# Design review: a minibinder against an AbiEi antitoxin N-terminal domain protein

The target is the transcriptional regulator AbiEi antitoxin N-terminal domain-containing protein from Pseudomonadota.

Target sequence: MPEGAGFDQLDMVFQGLASLSPRKLMALLSNCRKVKVIRLFFVFADRHGHAWLKHLDKSKLDFGKGDRQLVKGGKIHPTYRITVPTEFVTMGQGSDDA

Starting binder sequence: MSEENIELMLRIFELEVGDKDIGKAMLFPYLAPYKDGNPEDMVKDLKEMFKPFGLNSKSFDKFLKELVDARNDPEKLRKVLEKYLKEVEKSQ

All structures and binding outcomes here come from computation, not measurement.

## 1. P29V and F53E

It would seem that P29V with F53E leaves predicted affinity lower, so the starting design remains the template. In the binder's second helix, Pro29 only grazes target Val37, whereas valine reaches target Leu10, Phe14, Val37 and Leu40 as the binder repositions. However, the binder's loop residue Phe53 rests against target Lys24 and Leu28, and glutamate keeps neither contact. Losing that aromatic cover may outweigh the new hydrophobic contacts.

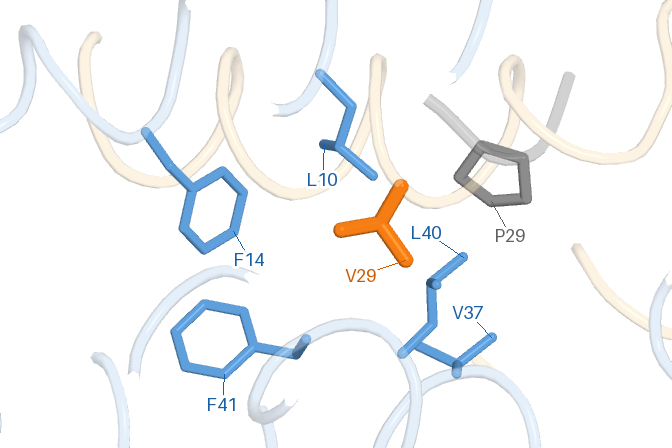
P29V beside target Leu10, Phe14, Val37, Leu40 and Phe41, with the old binder laid onto the new pose (old side chain gray, new orange, target residues blue). Dashes in these pictures mark polar contacts in a single prediction; the description keeps to bonds found in a majority of the models.

## 2. M1V, I6T and R71S

Relative to the template, the M1V, I6T and R71S variant is predicted to bind worse and is set aside. Binder Val1 adds a backbone hydrogen bond to target Gly4 but lets go of Ala5. In the first helix, binder Thr6 hydrogen-bonds to target Gln9, which isoleucine simply leaned against. Binder Ser71 cannot keep arginine's salt bridge to target Glu3. The new hydrogen bonds apparently do not repay these losses.

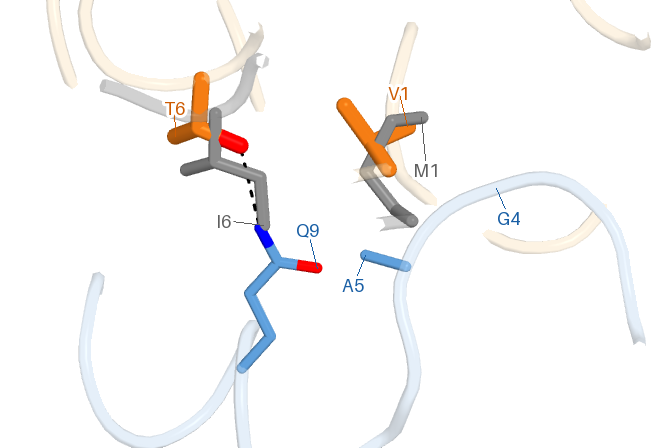
M1V and I6T with target Gly4, Ala5 and Gln9.

## 3. P33L and L67I

When P33L and L67I are modeled, the complex is destabilized, and the template stands. Binder Pro33, in the second helix, touches target Phe7 and Leu40. Leucine keeps Leu40 and trades Phe7 for target Lys36, Val37 and Leu70, while the binder settles differently and loosens at its N-terminus. Binder position 67 stays off the target either way. The contacts do not clearly explain the decline.

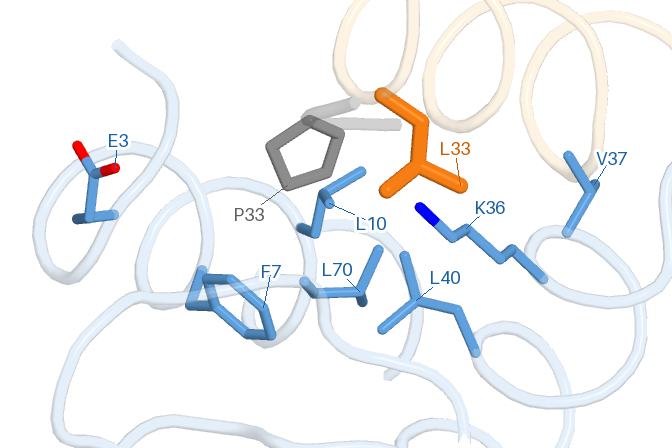
P33L with target Phe7, Lys36, Val37, Leu40 and Leu70.

## 4. E3K, M26F and Y34N

With E3K, M26F and Y34N in place, the binder is predicted to hold the target much more loosely, and the changes are dropped. In the template, binder Glu3 hydrogen-bonds to target Gln9, binder Met26 lies against target Leu28, and binder Tyr34 brushes target Glu3, Val37 and Leu70. The variant cannot be placed reliably, so the effects of charge reversal, added bulk and a lost ring remain unresolved.

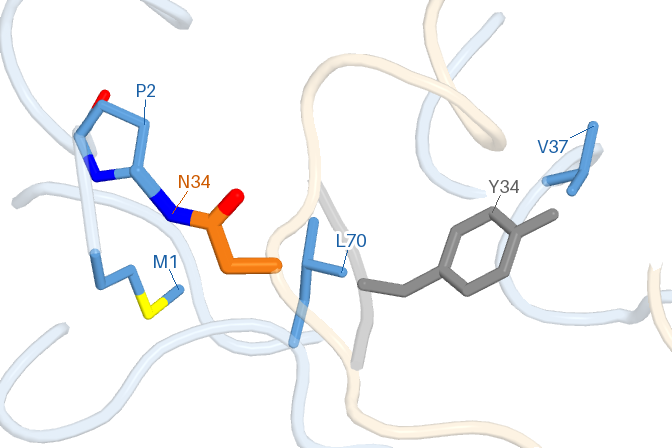
Y34N with target Met1, Pro2, Val37 and Leu70.

## 5. P29L and K35I

The forecast for P29L with K35I is favorable, and this variant becomes the template. Both changes lie in the second helix of a binder that now sits differently. Binder Leu29 meets target Leu28 and Leu29, where proline had only skimmed Val37. Binder position 35 leaves target Glu3 and, as isoleucine, nestles against Gly6, Phe7, Leu10 and Leu70. Covering these nonpolar patches is a plausible source of the gain, and replacing proline may also steady the helix. Neither change is tested alone.

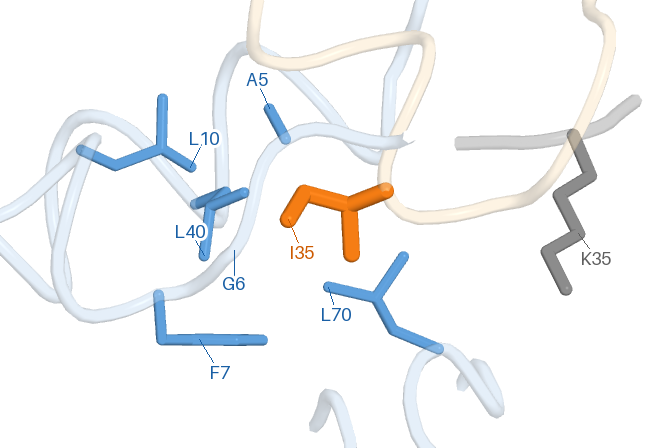
K35I with target Gly6, Phe7, Leu10 and Leu70, the old binder laid onto the new pose.

## 6. M1V, D21E and F53Y

The computed verdict on M1V, D21E and F53Y is that they destabilize binding, so they are not kept. Binder Val1 again bonds to the backbone of target Gly4, and binder Glu21 touches target Ser19 and Leu20 as aspartate did. Binder Tyr53 retains target Leu28 but swaps its packing against target Lys24 for a hydrogen bond to that residue's backbone. So little is lost that the cause is unclear.

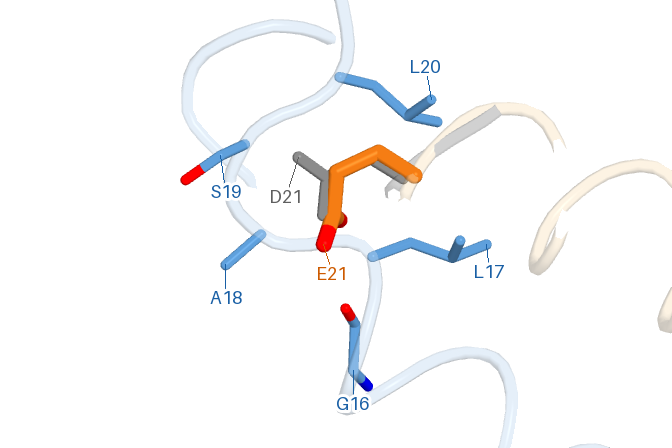
D21E beside the target loop containing Leu17, Ser19 and Leu20.

## 7. D19L, R71D and N72S

D19L, R71D and N72S appear to leave predicted affinity far lower, and the template is unchanged. Binder Asp19, in the loop before the second helix, forms a salt bridge with target Lys24 that leucine cannot make. Binder Arg71 and Asn72 have no lasting hold on the target in this template. No dependable complex emerges, and the missing charge pair is a reasonable but unproven suspect.

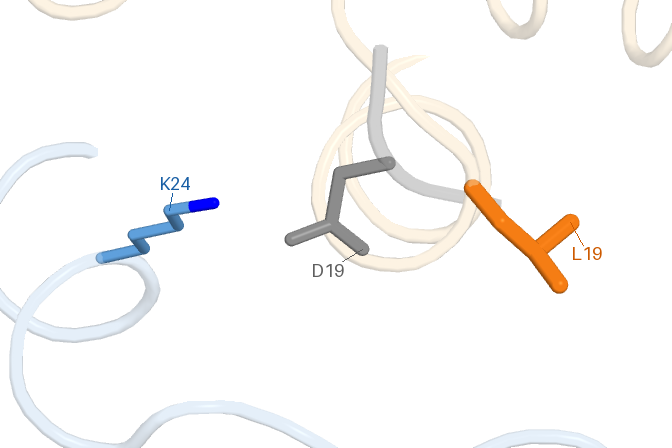
D19L near target Lys24, with the variant laid onto the earlier design's pose.

## 8. L31F, A32N and N72R

Compared with the template, the L31F, A32N and N72R variant is expected to bind much worse and is discarded. In the second helix, binder Leu31 contacts target Leu10 and binder Ala32 contacts target Val37. The binder moves, leaving Phe31 disengaged and Asn32 only skimming target Leu10 and Leu40. Binder position 72 remains out of contact. This nonpolar surface may have little tolerance for a bulky ring or a polar amide at these sites.

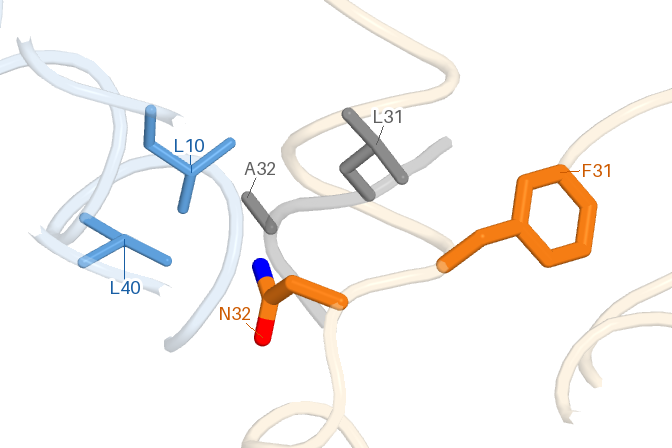
A32N and L31F with target Leu10 and Leu40, the old binder laid onto the new pose.

## 9. K24H, F28I and L29V

Modeling K24H, F28I and L29V strongly destabilizes the complex, so the template stays. Binder Phe28 fills a hydrophobic site formed by target Leu10, Phe14, Phe41 and Phe44, but in the altered pose isoleucine touches only target Leu28. Binder Val29 loses leucine's contacts, and binder His24 gives up lysine's hydrogen bond to the target Gly16 backbone and its contact with Leu17. The smaller, branched side chains at 28 and 29 likely fill the interface poorly.

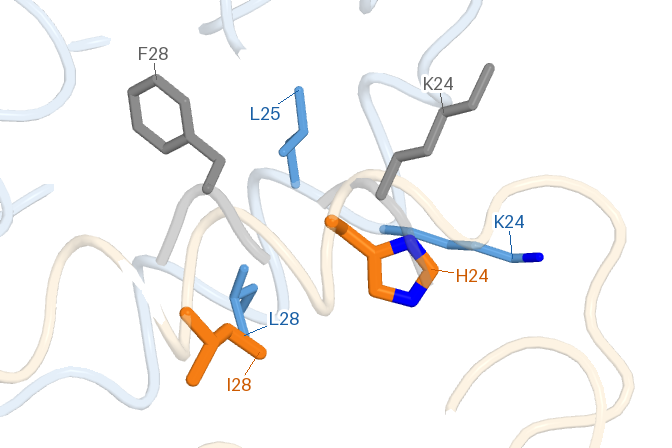
F28I and K24H with target Lys24, Leu25 and Leu28, the old binder laid onto the new pose.

## 10. E3L and R11K

Once E3L and R11K are introduced, the binder is expected to bind much more loosely, and both are left behind. Neither of these first-helix binder positions holds the target, before or after. Elsewhere, binder Pro33 loses target Lys34, while binder Phe28 gains target Leu40. These small differences do not explain so large a drop, though an effect on the binder's own fold is possible.

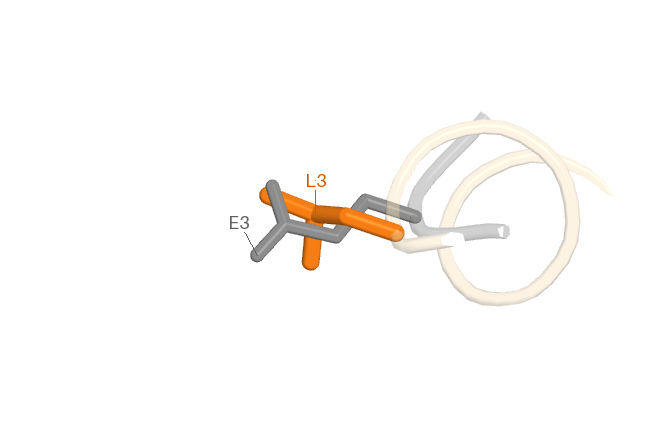
E3L, with no target residue near enough to be drawn.

## 11. K24A, M49G and F53Y

The prediction for K24A, M49G and F53Y is strongly unfavorable, and the template is retained. Binder Ala24 cannot hydrogen-bond to target Gly16 and only brushes Val13 and Leu17. Glycine at binder position 49 removes methionine's contacts with target Asn31 and Cys32, and may weaken the third helix. Binder Tyr53 now drifts off target Lys24 and Leu28. The interface thins in several places, which probably accounts for the decline.

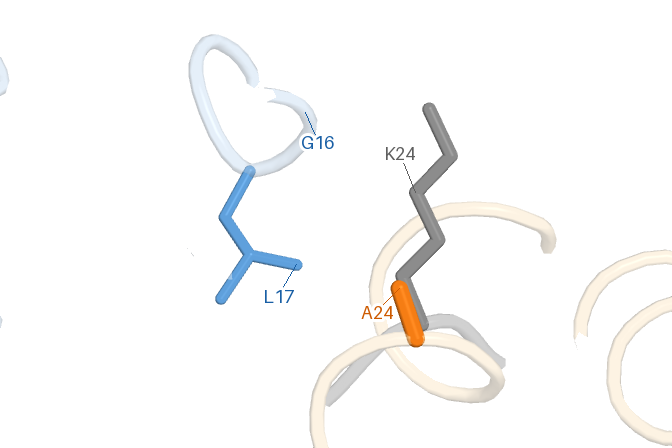
K24A with target Gly16 and Leu17.

## 12. D19Y and K24I

D19Y with K24I is computed to be severely destabilizing for binding and is not carried forward. Tyrosine lacks the charge that pairs binder Asp19 with target Lys24. Isoleucine lacks the amine that binder Lys24 can offer to the backbone of target Gly16. The variant finds no trustworthy position on the target, consistent with the earlier variants that remove either polar anchor.

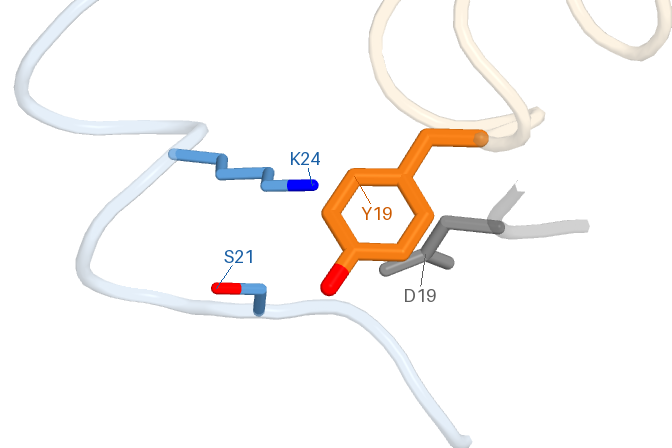
D19Y near target Ser21 and Lys24.

## 13. F28H and L31M

It would seem that F28H and L31M leave modeled affinity much lower, so the template holds. Binder His28 touches target Leu10 and Val13 but abandons Phe14, Phe41 and Phe44, and binder Met31 loses leucine's contact with target Leu10. As the binder shifts, the salt bridge to target Lys24 and the hydrogen bond to target Gly16 also break. A smaller, polar ring is probably a poor match for the target's phenylalanine cluster.

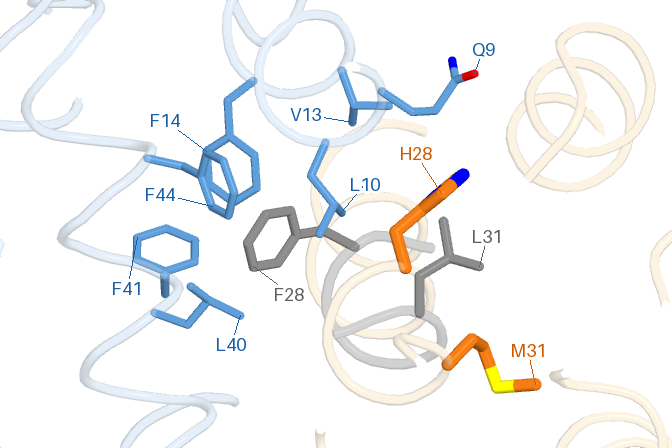
F28H and L31M with target Leu10, Val13, Phe14, Phe41 and Phe44.

## 14. I6M, D21N and P33L

Relative to the template, the I6M, D21N and P33L variant is predicted to bind better, and it takes over as the template. Binder Met6 keeps isoleucine's contact with target Gln9, and binder Leu33 keeps proline's contacts with target Lys34 and Val37. Binder Asn21 stays against target Ser19 and Leu20 and adds a hydrogen bond to the Ser19 backbone. Nearby, binder Lys24 gains packing against target Val13 and Gly16.

A closer fit along this target loop may help, but no change is isolated. P33L also appears in variant 3, which fares worse, so its value may depend on the pose and the accompanying changes.

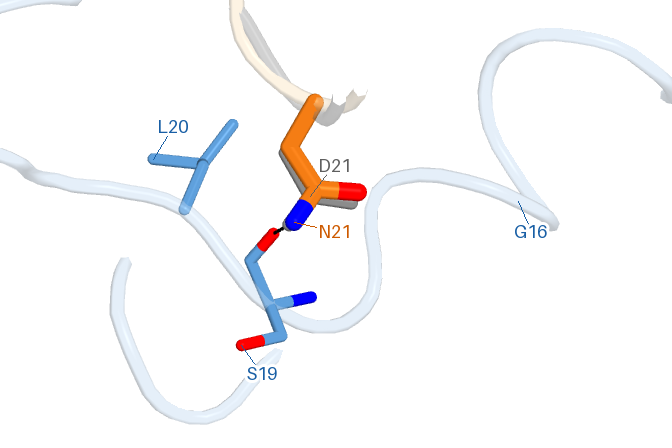
D21N with target Gly16, Ser19 and Leu20.

## 15. L29A, L33P and Y34A

When L29A, L33P and Y34A are modeled, the complex is greatly destabilized, and the changes are rejected. Binder Ala29 falls short of target Leu28 and Leu29. Binder Pro33 keeps target Val37 but loses Lys34. Binder Ala34 forfeits tyrosine's hydrogen bond to the target Glu3 backbone and its contact with Gly4. Trimming these side chains likely strips too much contact surface from the second helix.

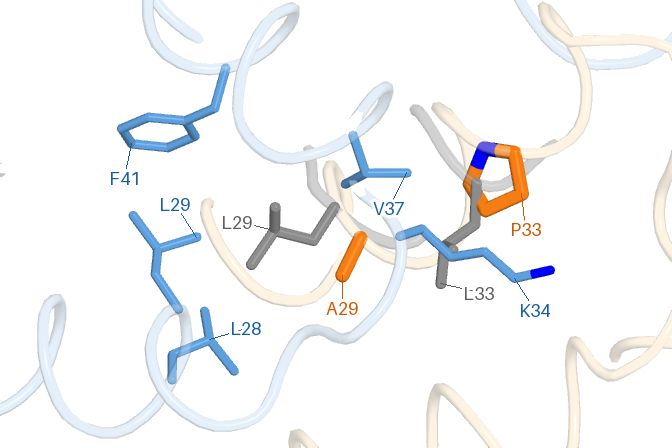
L29A and L33P with target Leu28, Leu29, Lys34, Val37 and Phe41.

## 16. D36E and D41E

With D36E and D41E, the binder is predicted to bind about as before, so the template is not replaced. Binder Glu36 still lies against target Lys36 and Val37 and now touches Lys34, but loses aspartate's salt bridge to Lys36. In the third helix, binder Glu41 keeps the salt bridge to target Lys34 and adds one to Arg33. This basic patch seems to accept either length of acid, with gains and losses perhaps canceling.

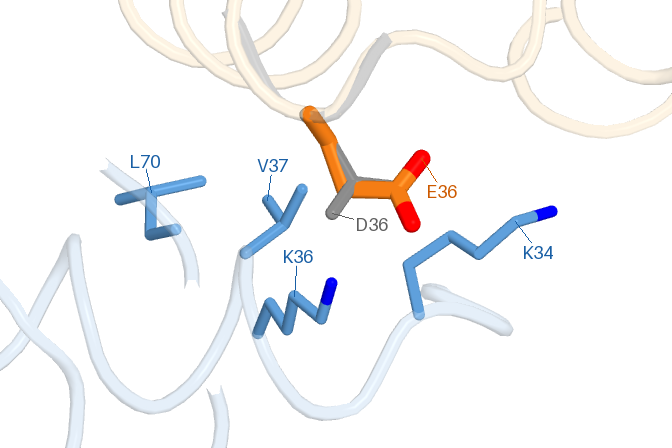
D36E with target Lys34, Lys36, Val37 and Leu70.

## 17. M6K and P74V

M6K with P74V has essentially no predicted effect, and the template stays. Binder Lys6 leaves target Gln9 and only grazes Met12 and Val13. In the fifth helix, binder Pro74 just reaches target Pro2, whereas valine contacts target Met1 and Glu3 and forms a backbone hydrogen bond with Met1. Binder Ile35 meanwhile loses target Phe7. Contacts with the target's presumably flexible N-terminus may be worth little, or may merely offset the losses.

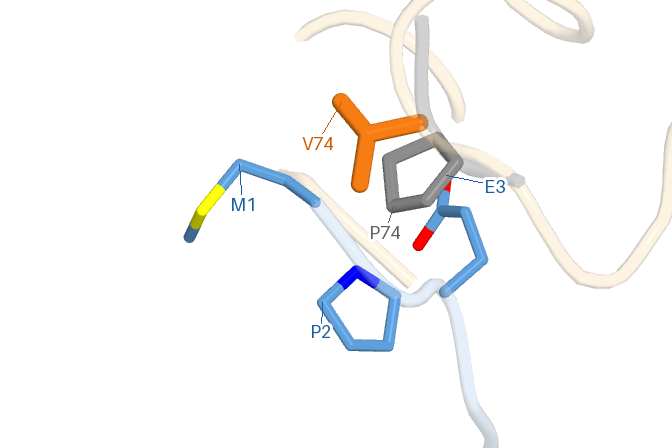
P74V with target Met1, Pro2 and Glu3.

## The resulting design

The best design is variant 14, which carries I6M, D21N, P29L, P33L and K35I. It is predicted to bind far better than the starting design, and its interface is modeled with confidence.

Final sequence: MSEENMELMLRIFELEVGDKNIGKAMLFLYLALYIDGNPEDMVKDLKEMFKPFGLNSKSFDKFLKELVDARNDPEKLRKVLEKYLKEVEKSQ

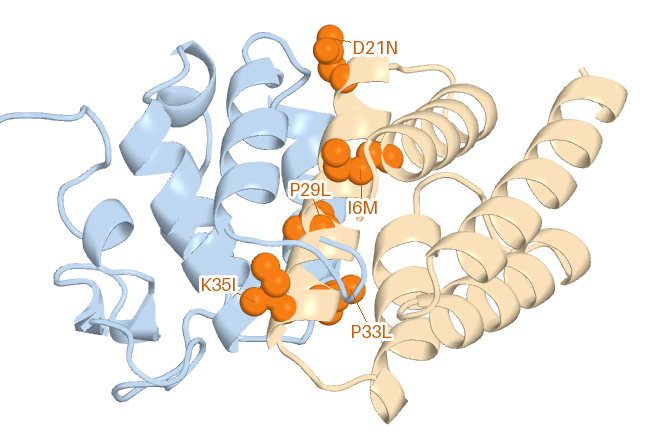
The whole final complex, target pale blue and binder pale orange, with side chains that differ from the start as orange spheres.

## What this target wants from a binder

The predictions favor a hydrophobic face on the binder's second helix, although changes always come in groups and each preference is an inference. Binder Phe28 is central, set against target Leu10, Val13, Phe14, Phe41 and Phe44. Binder Leu29 covers target Leu28 and Leu29, while binder Leu31 and Ile35 gather around target Ala5, Phe7 and Leu10. Small Ala32 and nonpolar Leu33 on the binder meet target Val37. Beyond this helix, binder Met49 covers target Cys32, and binder Phe53 covers target Lys24, Ala27 and Leu28.

Around that core, the models favor specific polar partners. Binder Asp19 pairs with target Lys24, and binder Asn21, Lys24 and Tyr34 bond to the target backbone at Ser19, Gly16 and Glu3, respectively. Acids at binder positions 36, 41 and 45 suit target Lys34 and Lys36, with glutamate tolerated at 36 and 41 together.

The predictions argue against shrinking binder positions 28, 29, 34 or 49, enlarging 31 or 32, replacing Phe53 with a more polar residue, or removing the charges at 19 and 24. Binder Glu3 and Arg11 also deserve caution despite lying off the interface. Extra contacts at the target's N-terminus bring no predicted gain in these variants, so the hydrophobic core and its polar anchors take priority.